Scientist: A tryptophan sits on a strand of our target, a KTSC domain-containing protein from Hyphomicrobiales, and a nanobody is modelled against it.

The target is: MADLLPEIEHSPLCGRVTRDDETVDVQIYRMANDDASWSLEVTDADGGSTVWTELFDTDQAAYAEFFRTLESEGIACFRQAPADAHLH

The starting nanobody is: DVQLVESGGGLVQPGGSLRLSCAASGFTSSIAAMSWFRQAPGKEREFIGAIVVAVGIPYYAVSEKGRFTISRDNSKNTLYLQMNSLRPEDTAVYYCAAADKSPKRLNRDNWDYWGQGTLVTVSS

In silico complex, binder last:
Amino acid sequence: MADLLPEIEHSPLCGRVTRDDETVDVQIYRMANDDASWSLEVTDADGGSTVWTELFDTDQAAYAEFFRTLESEGIACFRQAPADAHLH
Amino acid sequence: DVQLVESGGGLVQPGGSLRLSCAASGFTSSIAAMSWFRQAPGKEREFIGAIVVAVGIPYYAVSEKGRFTISRDNSKNTLYLQMNSLRPEDTAVYYCAAADKSPKRLNRDNWDYWGQGTLVTVSS
Repeated sequence: MADLLPEIEHSPLCGRVTRDDETVDVQIYRMANDDASWSLEVTDADGGSTVWTELFDTDQAAYAEFFRTLESEGIACFRQAPADAHLH
Repeated sequence: DVQLVESGGGLVQPGGSLRLSCAASGFTSSIAAMSWFRQAPGKEREFIGAIVVAVGIPYYAVSEKGRFTISRDNSKNTLYLQMNSLRPEDTAVYYCAAADKSPKRLNRDNWDYWGQGTLVTVSS
């Protein structure tokens, strides 16, 4: 089939992480026919995504970067929900 | 002179499809990422999805998966948004955005350049 979409391979390290009553979805993935570089994406509870601009040599390195960010900046750093801005 | 120009907006009936384009020009360094946002009247601007160039895989706001597809022409710095099964609530101005710096990570607040927008109206 000449028009196949690229398939995405997800790492078994993908998963949800809860801290301080907030949950984020950690997604580590790559193109199925790529040479092993991994992308890191973290989705907040409201569906907002944070995506790293670099690739990682291993899925473990990607997860380590997520964890380092979580510990140094707290889970709220992934939140992208707009401020409550009801205009009266 | 950095410029993002959206095109392809217009009037479309519910259930229809529309493809938007965003042409980027004037970047002297490589573009790190390109994205689509939209803003309906009276609402805050809403992230739709993006591609990080080094990654090459589009990612989407959770609410937009399934009907919208983002792709990029690697040779032209042109971003596309294919919208299917359009509904009246998709009526909005659609904006292209770009990041030309290499921030460590991108979220809704990390976009340096913005186009003027293209209006999509979904109505009978």

How do they meet?

Colleague: That tryptophan is target W52, numbering sequentially along each chain, with no antibody scheme. Binder K104 and R105, in CDR3, rest against it and form salt bridges with target E65 and E73, respectively. The CDR3 backbone pairs with target V51 and T53, while CDR2 covers neighbouring strands. All the structures and effects we discuss are predictions, untested by experiment.

Scientist: Does the K104M/N107D variant outperform the starting sequence at binding?

Colleague: No, it is predicted to underperform. Methionine cannot keep lysine's salt bridge to target E65, and its backbone pairs with target V51 instead of T53 as the pose shifts. Aspartate loses asparagine's contact with target Q80. Either mutation could be responsible.

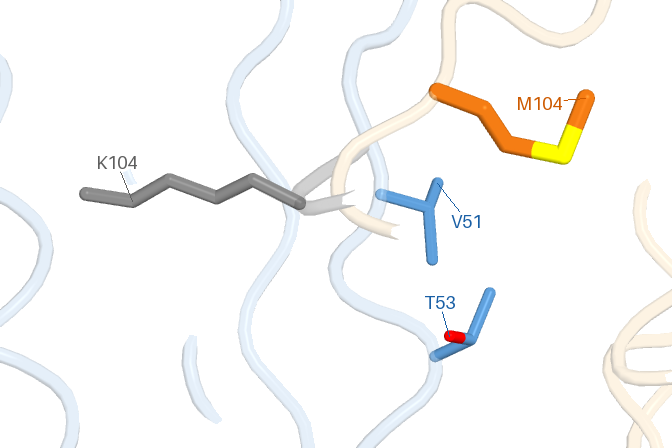
K104M near target V51 and T53, with the old binder laid onto the new pose, the old side chain gray, the new one orange and target residues blue. Throughout, dashed lines are the polar contacts of just the one model drawn; the description keeps to bonds found in a majority of the models.

Scientist: Would R108N, in CDR3, disrupt binding to the target?

Colleague: No, predicted binding looks undisturbed. Asparagine keeps the backbone hydrogen bond to target Q80, and trades packing there for a bond to the target's A81 backbone and contact with A83. Arginine seems dispensable, but the parent sequence, our best so far, changes only with an improvement.

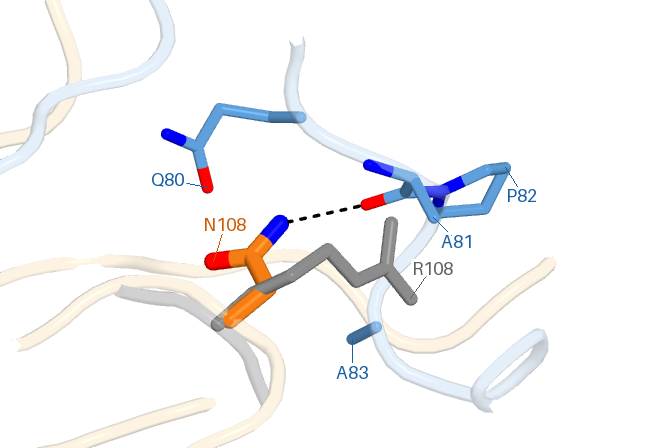
R108N beside target Q80, A81, P82 and A83.

Scientist: Would you expect K104Y to help this binder engage the target?

Colleague: No, it should hinder engagement severely. The variant cannot be placed reliably, so its contacts are unknown. Lysine lies along target W52 and reaches the negative charge of E65, a job that a bulky, neutral ring probably cannot do.

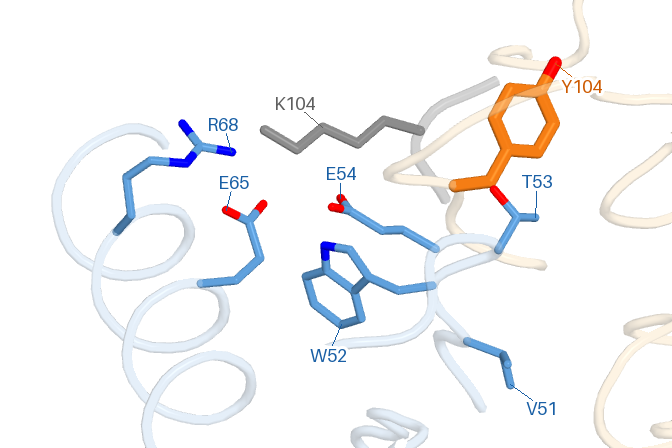
K104Y with target W52, T53, E65 and R68.

Scientist: Does L106Y, further along CDR3, bind better than the parent sequence?

Colleague: No, it is predicted to do far worse, with no dependable pose. Leucine pairs its backbone with target V51 and leans on T53. I suspect tyrosine is too large for a spot where the chains run so close.

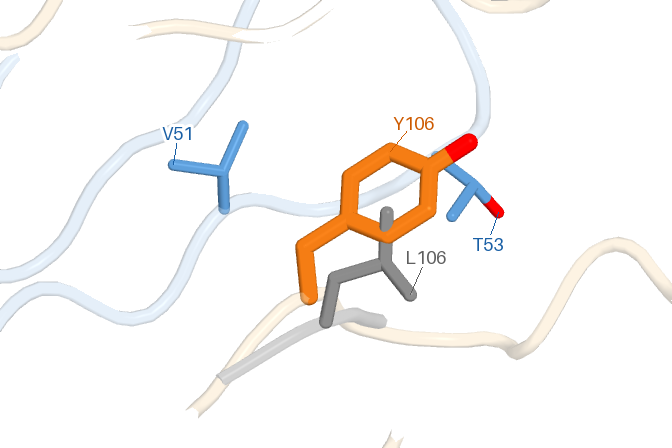
L106Y beside target V51 and T53.

Scientist: Would V52Y/R105K disrupt binding?

Colleague: Yes, modelled binding is badly disrupted. In the parent sequence, CDR2's V52 touches target T53, while binder R105 lies against target T50 and W52 and pairs with E73. Crowding by tyrosine or lysine's shorter reach might matter, but the new pose is too uncertain to explain this step.

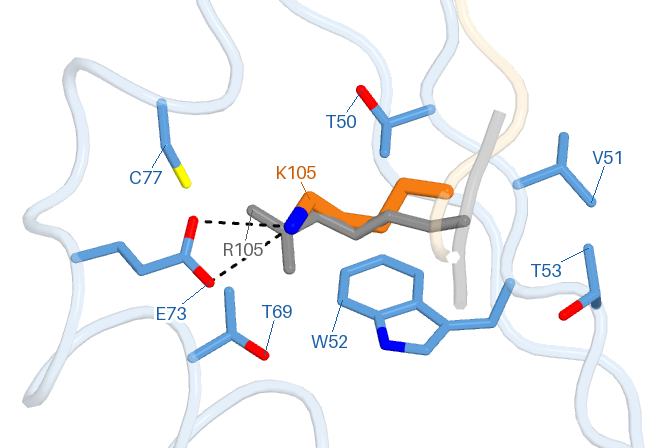
R105K with target T50, W52 and E73.

Scientist: Would you expect L106V to help?

Colleague: Yes, it should help engagement. Valine keeps the backbone bond with target V51 and gives up leucine's contact with T53. Meanwhile, binder A32, V52 and N107 gain contacts with target T53, V51 and T50, respectively. A smaller side chain that favors strand geometry may let its neighbours settle closer. L106V joins the parent sequence.

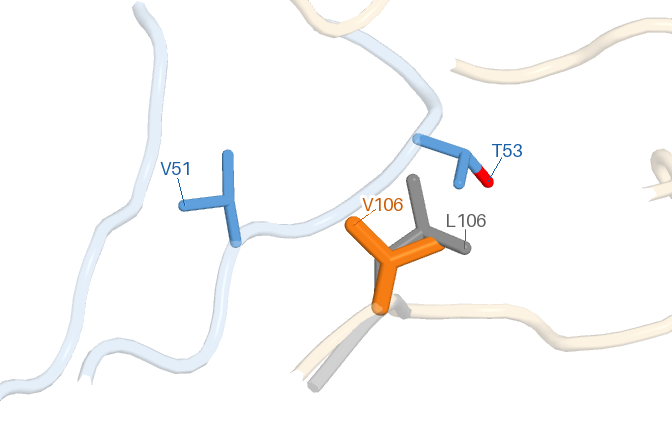
L106V beside target V51 and T53.

Scientist: Does P103L/N107P outperform that new parent sequence?

Colleague: No, its computed binding is weaker. Leucine preserves proline's backbone bond to target T53, but the new proline at 107 largely loses asparagine's packing against target T50 and Q80. CDR2 also loses contacts with target R30, E41 and L55. Relocating a proline may reshape CDR3.

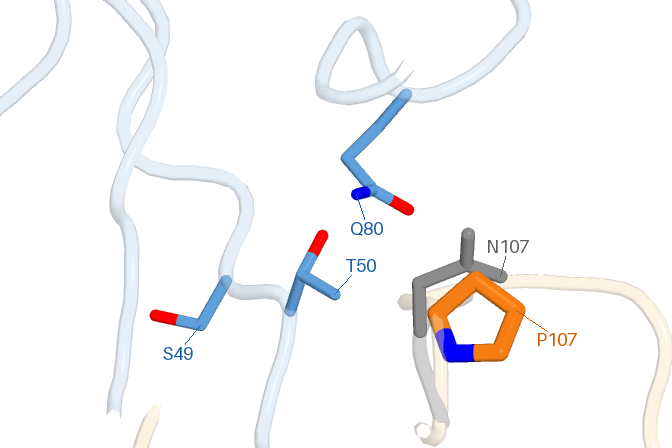
N107P near target S49, T50 and Q80.

Scientist: Would R105K/R108Y disrupt binding?

Colleague: Yes, disruption is predicted. Yet lysine retains arginine's contacts with target T50, W52 and E73, and tyrosine extends the packing from target Q80 to A81 and P82. These local contacts don't explain the decline, though CDR2 again loses target R30, E41 and L55.

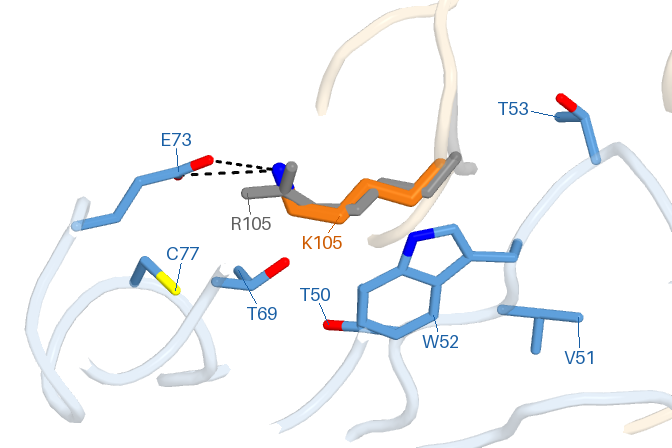
R105K with target T50, W52 and E73.

Scientist: Would you expect N107Y to improve engagement?

Colleague: No, it should hinder it. Asparagine sits against target T50 and Q80, whereas tyrosine only grazes them, and binder A32 loses target T53. The ring seems a poor fit where a small amide nestles.

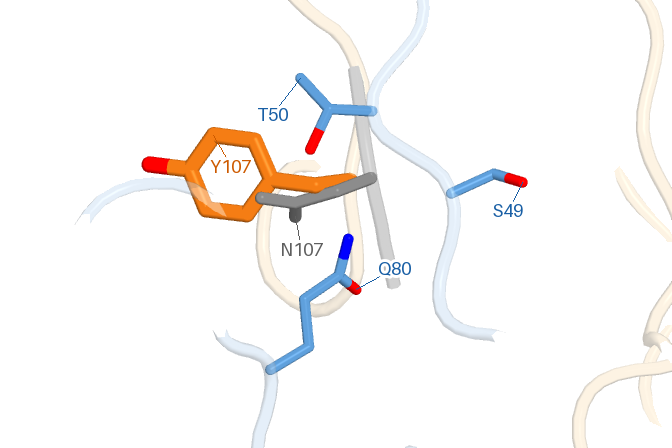
N107Y near target S49, T50 and Q80.

Scientist: Does P103N/D109Y outperform the parent sequence?

Colleague: Yes, it is predicted to bind better. Binder D109 has no lasting partner, but tyrosine spreads over target R79, Q80 and A81 and hydrogen-bonds to the R79 backbone. Binder N103 keeps the backbone bond to target T53. As the pose shifts, binder N107 bonds to the target's Q80 backbone and binder N110 meets target P82, although CDR2 sheds some contacts. The broad aromatic surface plausibly helps, but this step doesn't separate the mutations. Both carry forward.

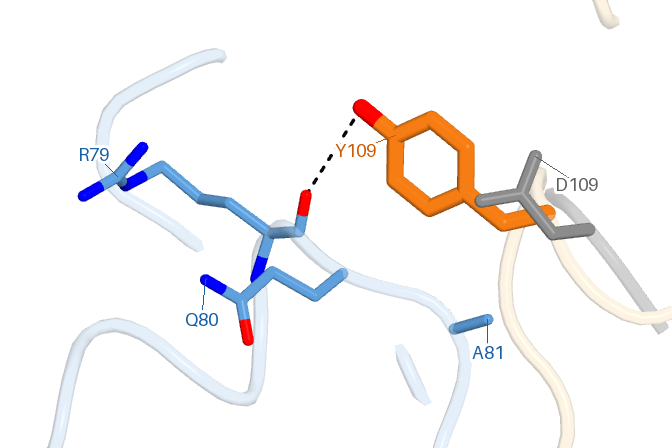
D109Y with target R79, Q80 and A81.

Scientist: Would V52L/A54L, in CDR2, disrupt binding?

Colleague: Yes, binding is expected to suffer. Binder L52 touches target V51 and T53 just as valine does, and binder L54, like alanine, only skims target T53 and L55. The added bulk brings no new contact, and binder Y109 loses its bond to target R79.

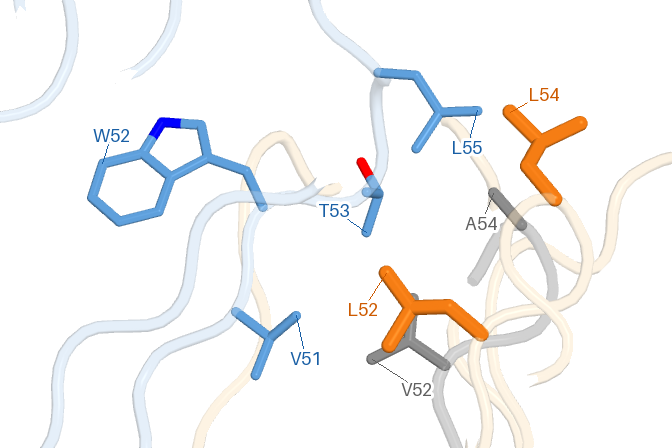
V52L/A54L near target V51, T53 and L55.

Scientist: Would you expect N107P alone to help?

Colleague: No, it should hinder engagement. Asparagine contacts target T50 and P82 and bonds to the Q80 backbone. Proline, which has no hydrogen-bond donor, keeps none of this. The pose moves and binder Y109 loses target R79, suggesting that asparagine helps position the loop.

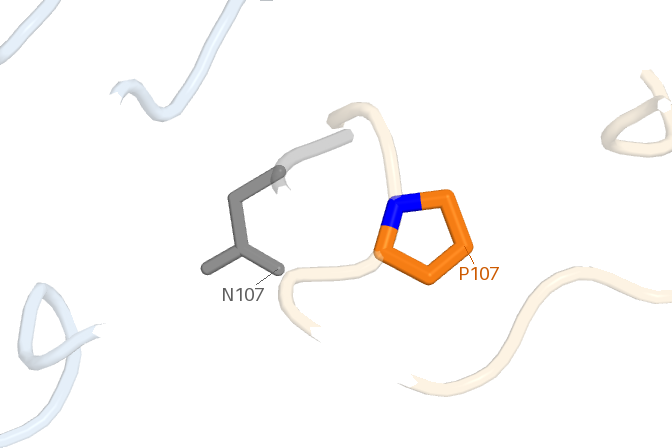
N107P, with the old binder laid onto the new pose.

Scientist: Does N103S outperform the parent sequence?

Colleague: No, it underperforms in the predictions. Both residues make the backbone bond to target T53, but with serine, binder Y109 loses its packing and hydrogen bond at target R79. The effect may be indirect, through the shape of CDR3.

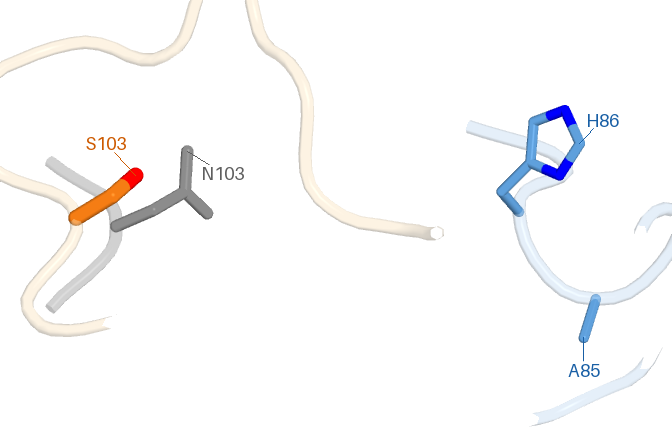
N103S near target A85 and H86.

Scientist: Would S102I/D112Q, both in CDR3, disrupt binding?

Colleague: No, modelled binding looks undisturbed. Serine only brushes target D84, whereas isoleucine rests on target H86. Glutamine, like aspartate, stays at the fringe near that histidine. Contact with the target's tail seems to add little, and neither mutation is kept.

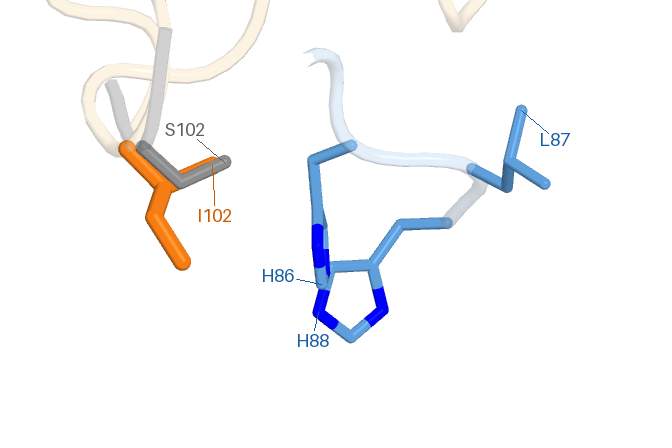
S102I beside target H86, L87 and H88.

Scientist: Would you expect S102R/N110T to help?

Colleague: No, predicted engagement seems unaffected. Arginine also reaches target H86, and threonine takes over asparagine's contact with target P82. Both positions appear tolerant, and the parent sequence stays.

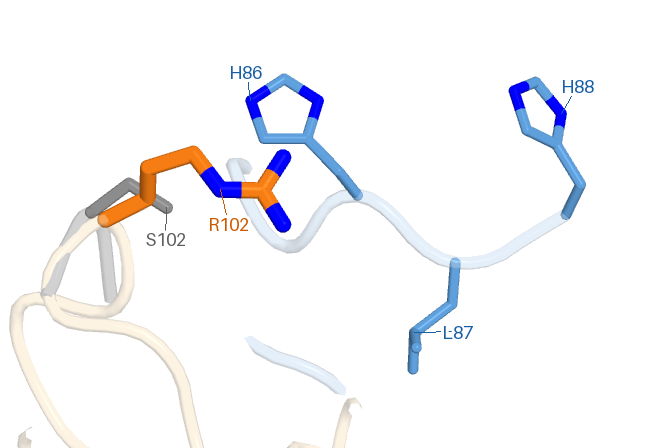
S102R beside target H86, L87 and H88.

Scientist: Does R105Y/R108M outperform the parent sequence?

Colleague: No, they are predicted to perform alike. Tyrosine still covers target T50 and W52, replaces the E73 salt bridge with a hydrogen bond, and removes a positive charge near target R68. Methionine contacts target Q80, where the parent's R108 now only grazes target S49. However, binder N107 and Y109 lose their bonds to the target backbone. Gains and losses may cancel, and neither mutation is kept.

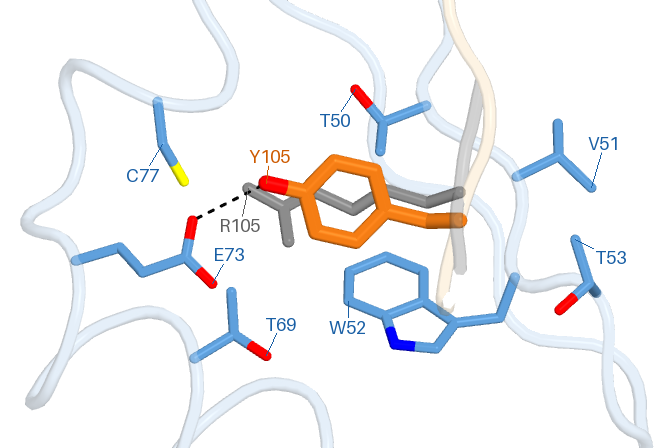
R105Y with target T50, W52 and E73.

Scientist: Would R105S/R108Y disrupt binding?

Colleague: Yes, computed binding weakens. Serine still touches target W52 but loses T50, P82 and E73, probably for lack of reach. Tyrosine gains target Q80, yet the pose shifts, and binder N107 and Y109 lose their bonds to the target backbone. R108Y appears in an earlier unfavorable pair too, so I can't blame serine alone.

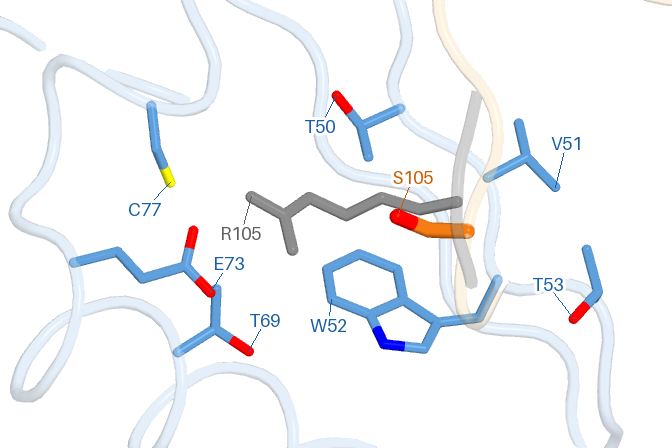
R105S with target T50, W52 and E73.

Scientist: Would you expect A54S/S102D to help?

Colleague: No, engagement should be about the same. Serine turns alanine's glancing contacts into a hydrogen bond with the target's T53 backbone and packing against L55, while aspartate reaches target H88. These contacts may only repay the cost of shedding water. The parent sequence stands.

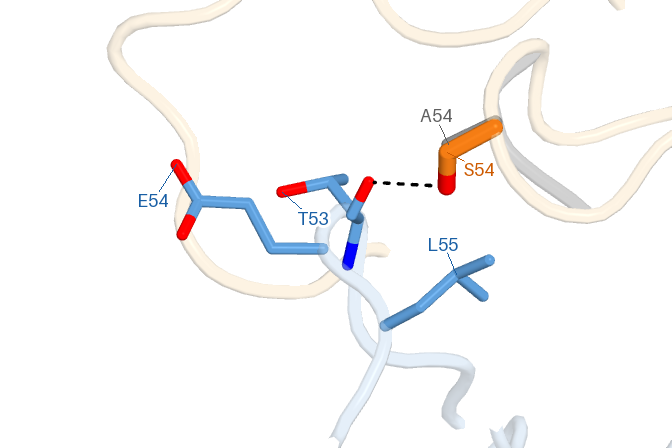
A54S beside target T53, E54 and L55.

Scientist: Does A33E/V55S outperform the parent sequence?

Colleague: Yes, it is predicted to bind better. In CDR1, alanine has no consistent contact, but the longer glutamate reaches target V51 and T53, which binder V52 relinquishes. In CDR2, serine touches target L55 where valine touches S39, and binder I57 regains target R30. Glutamate forms no salt bridge, so improved fit is a plausible reason, though neither mutation is isolated. Both are kept.

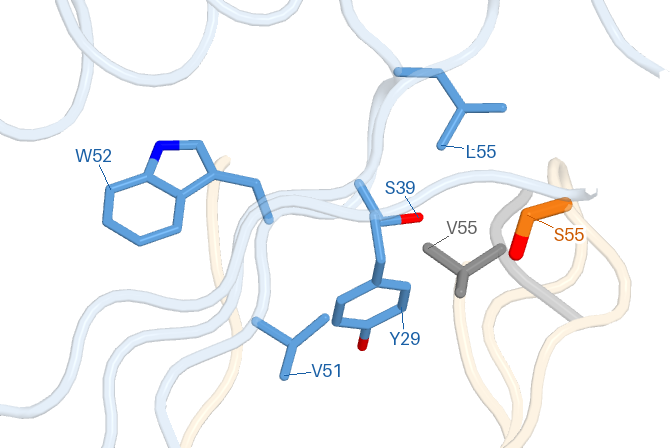
V55S near target Y29, S39 and L55.

Scientist: Which design comes out best overall?

Colleague: The one carrying A33E/V55S/P103N/L106V/D109Y. It is predicted to bind far better than the start, with a confidently modelled interface.

Its sequence is: DVQLVESGGGLVQPGGSLRLSCAASGFTSSIAEMSWFRQAPGKEREFIGAIVVASGIPYYAVSEKGRFTISRDNSKNTLYLQMNSLRPEDTAVYYCAAADKSNKRVNRYNWDYWGQGTLVTVSS

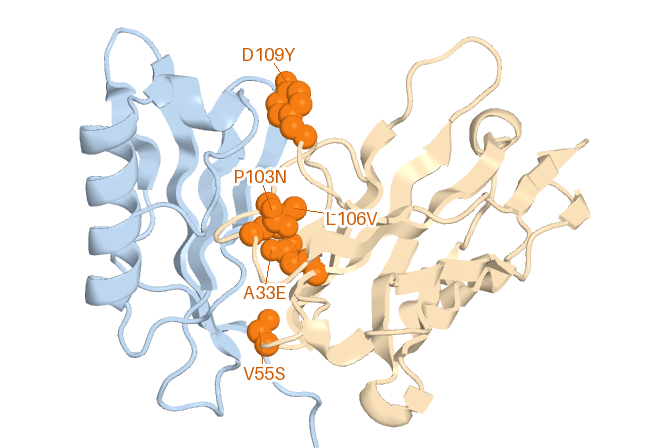
The whole final complex, with the target pale blue, the binder pale orange and side chains that differ from the start as orange spheres.

Scientist: So what does this target want from a binder?

Colleague: The predictions favor a CDR3 whose backbone pairs with target V51 and T53. Along it, they favor lysine at 104 for target E65 and compact valine at 106. Binder position 105 appears to suit a long side chain that covers target W52 and offers E73 a polar tip, as arginine does, or tyrosine alongside R108M.

Against the target's R79 to P82 stretch, they favor binder N107 and Y109, together with N103, which beats serine. Across the target's strands, they favor the binder pair E33 and S55, with binder I57 and Y59 supplying hydrophobic and aromatic packing. Binder positions 102, 110 and 112 look permissive, and reaching the target's terminal histidines brings no evident gain.

The predictions argue against tyrosine at binder 104, 106 or 107, and against proline at 107. Judging only from paired mutations, they also discourage extra bulk at binder 52 and tyrosine at 108. The designs they favor add contacts while preserving the backbone pairing on either side of the target's tryptophan.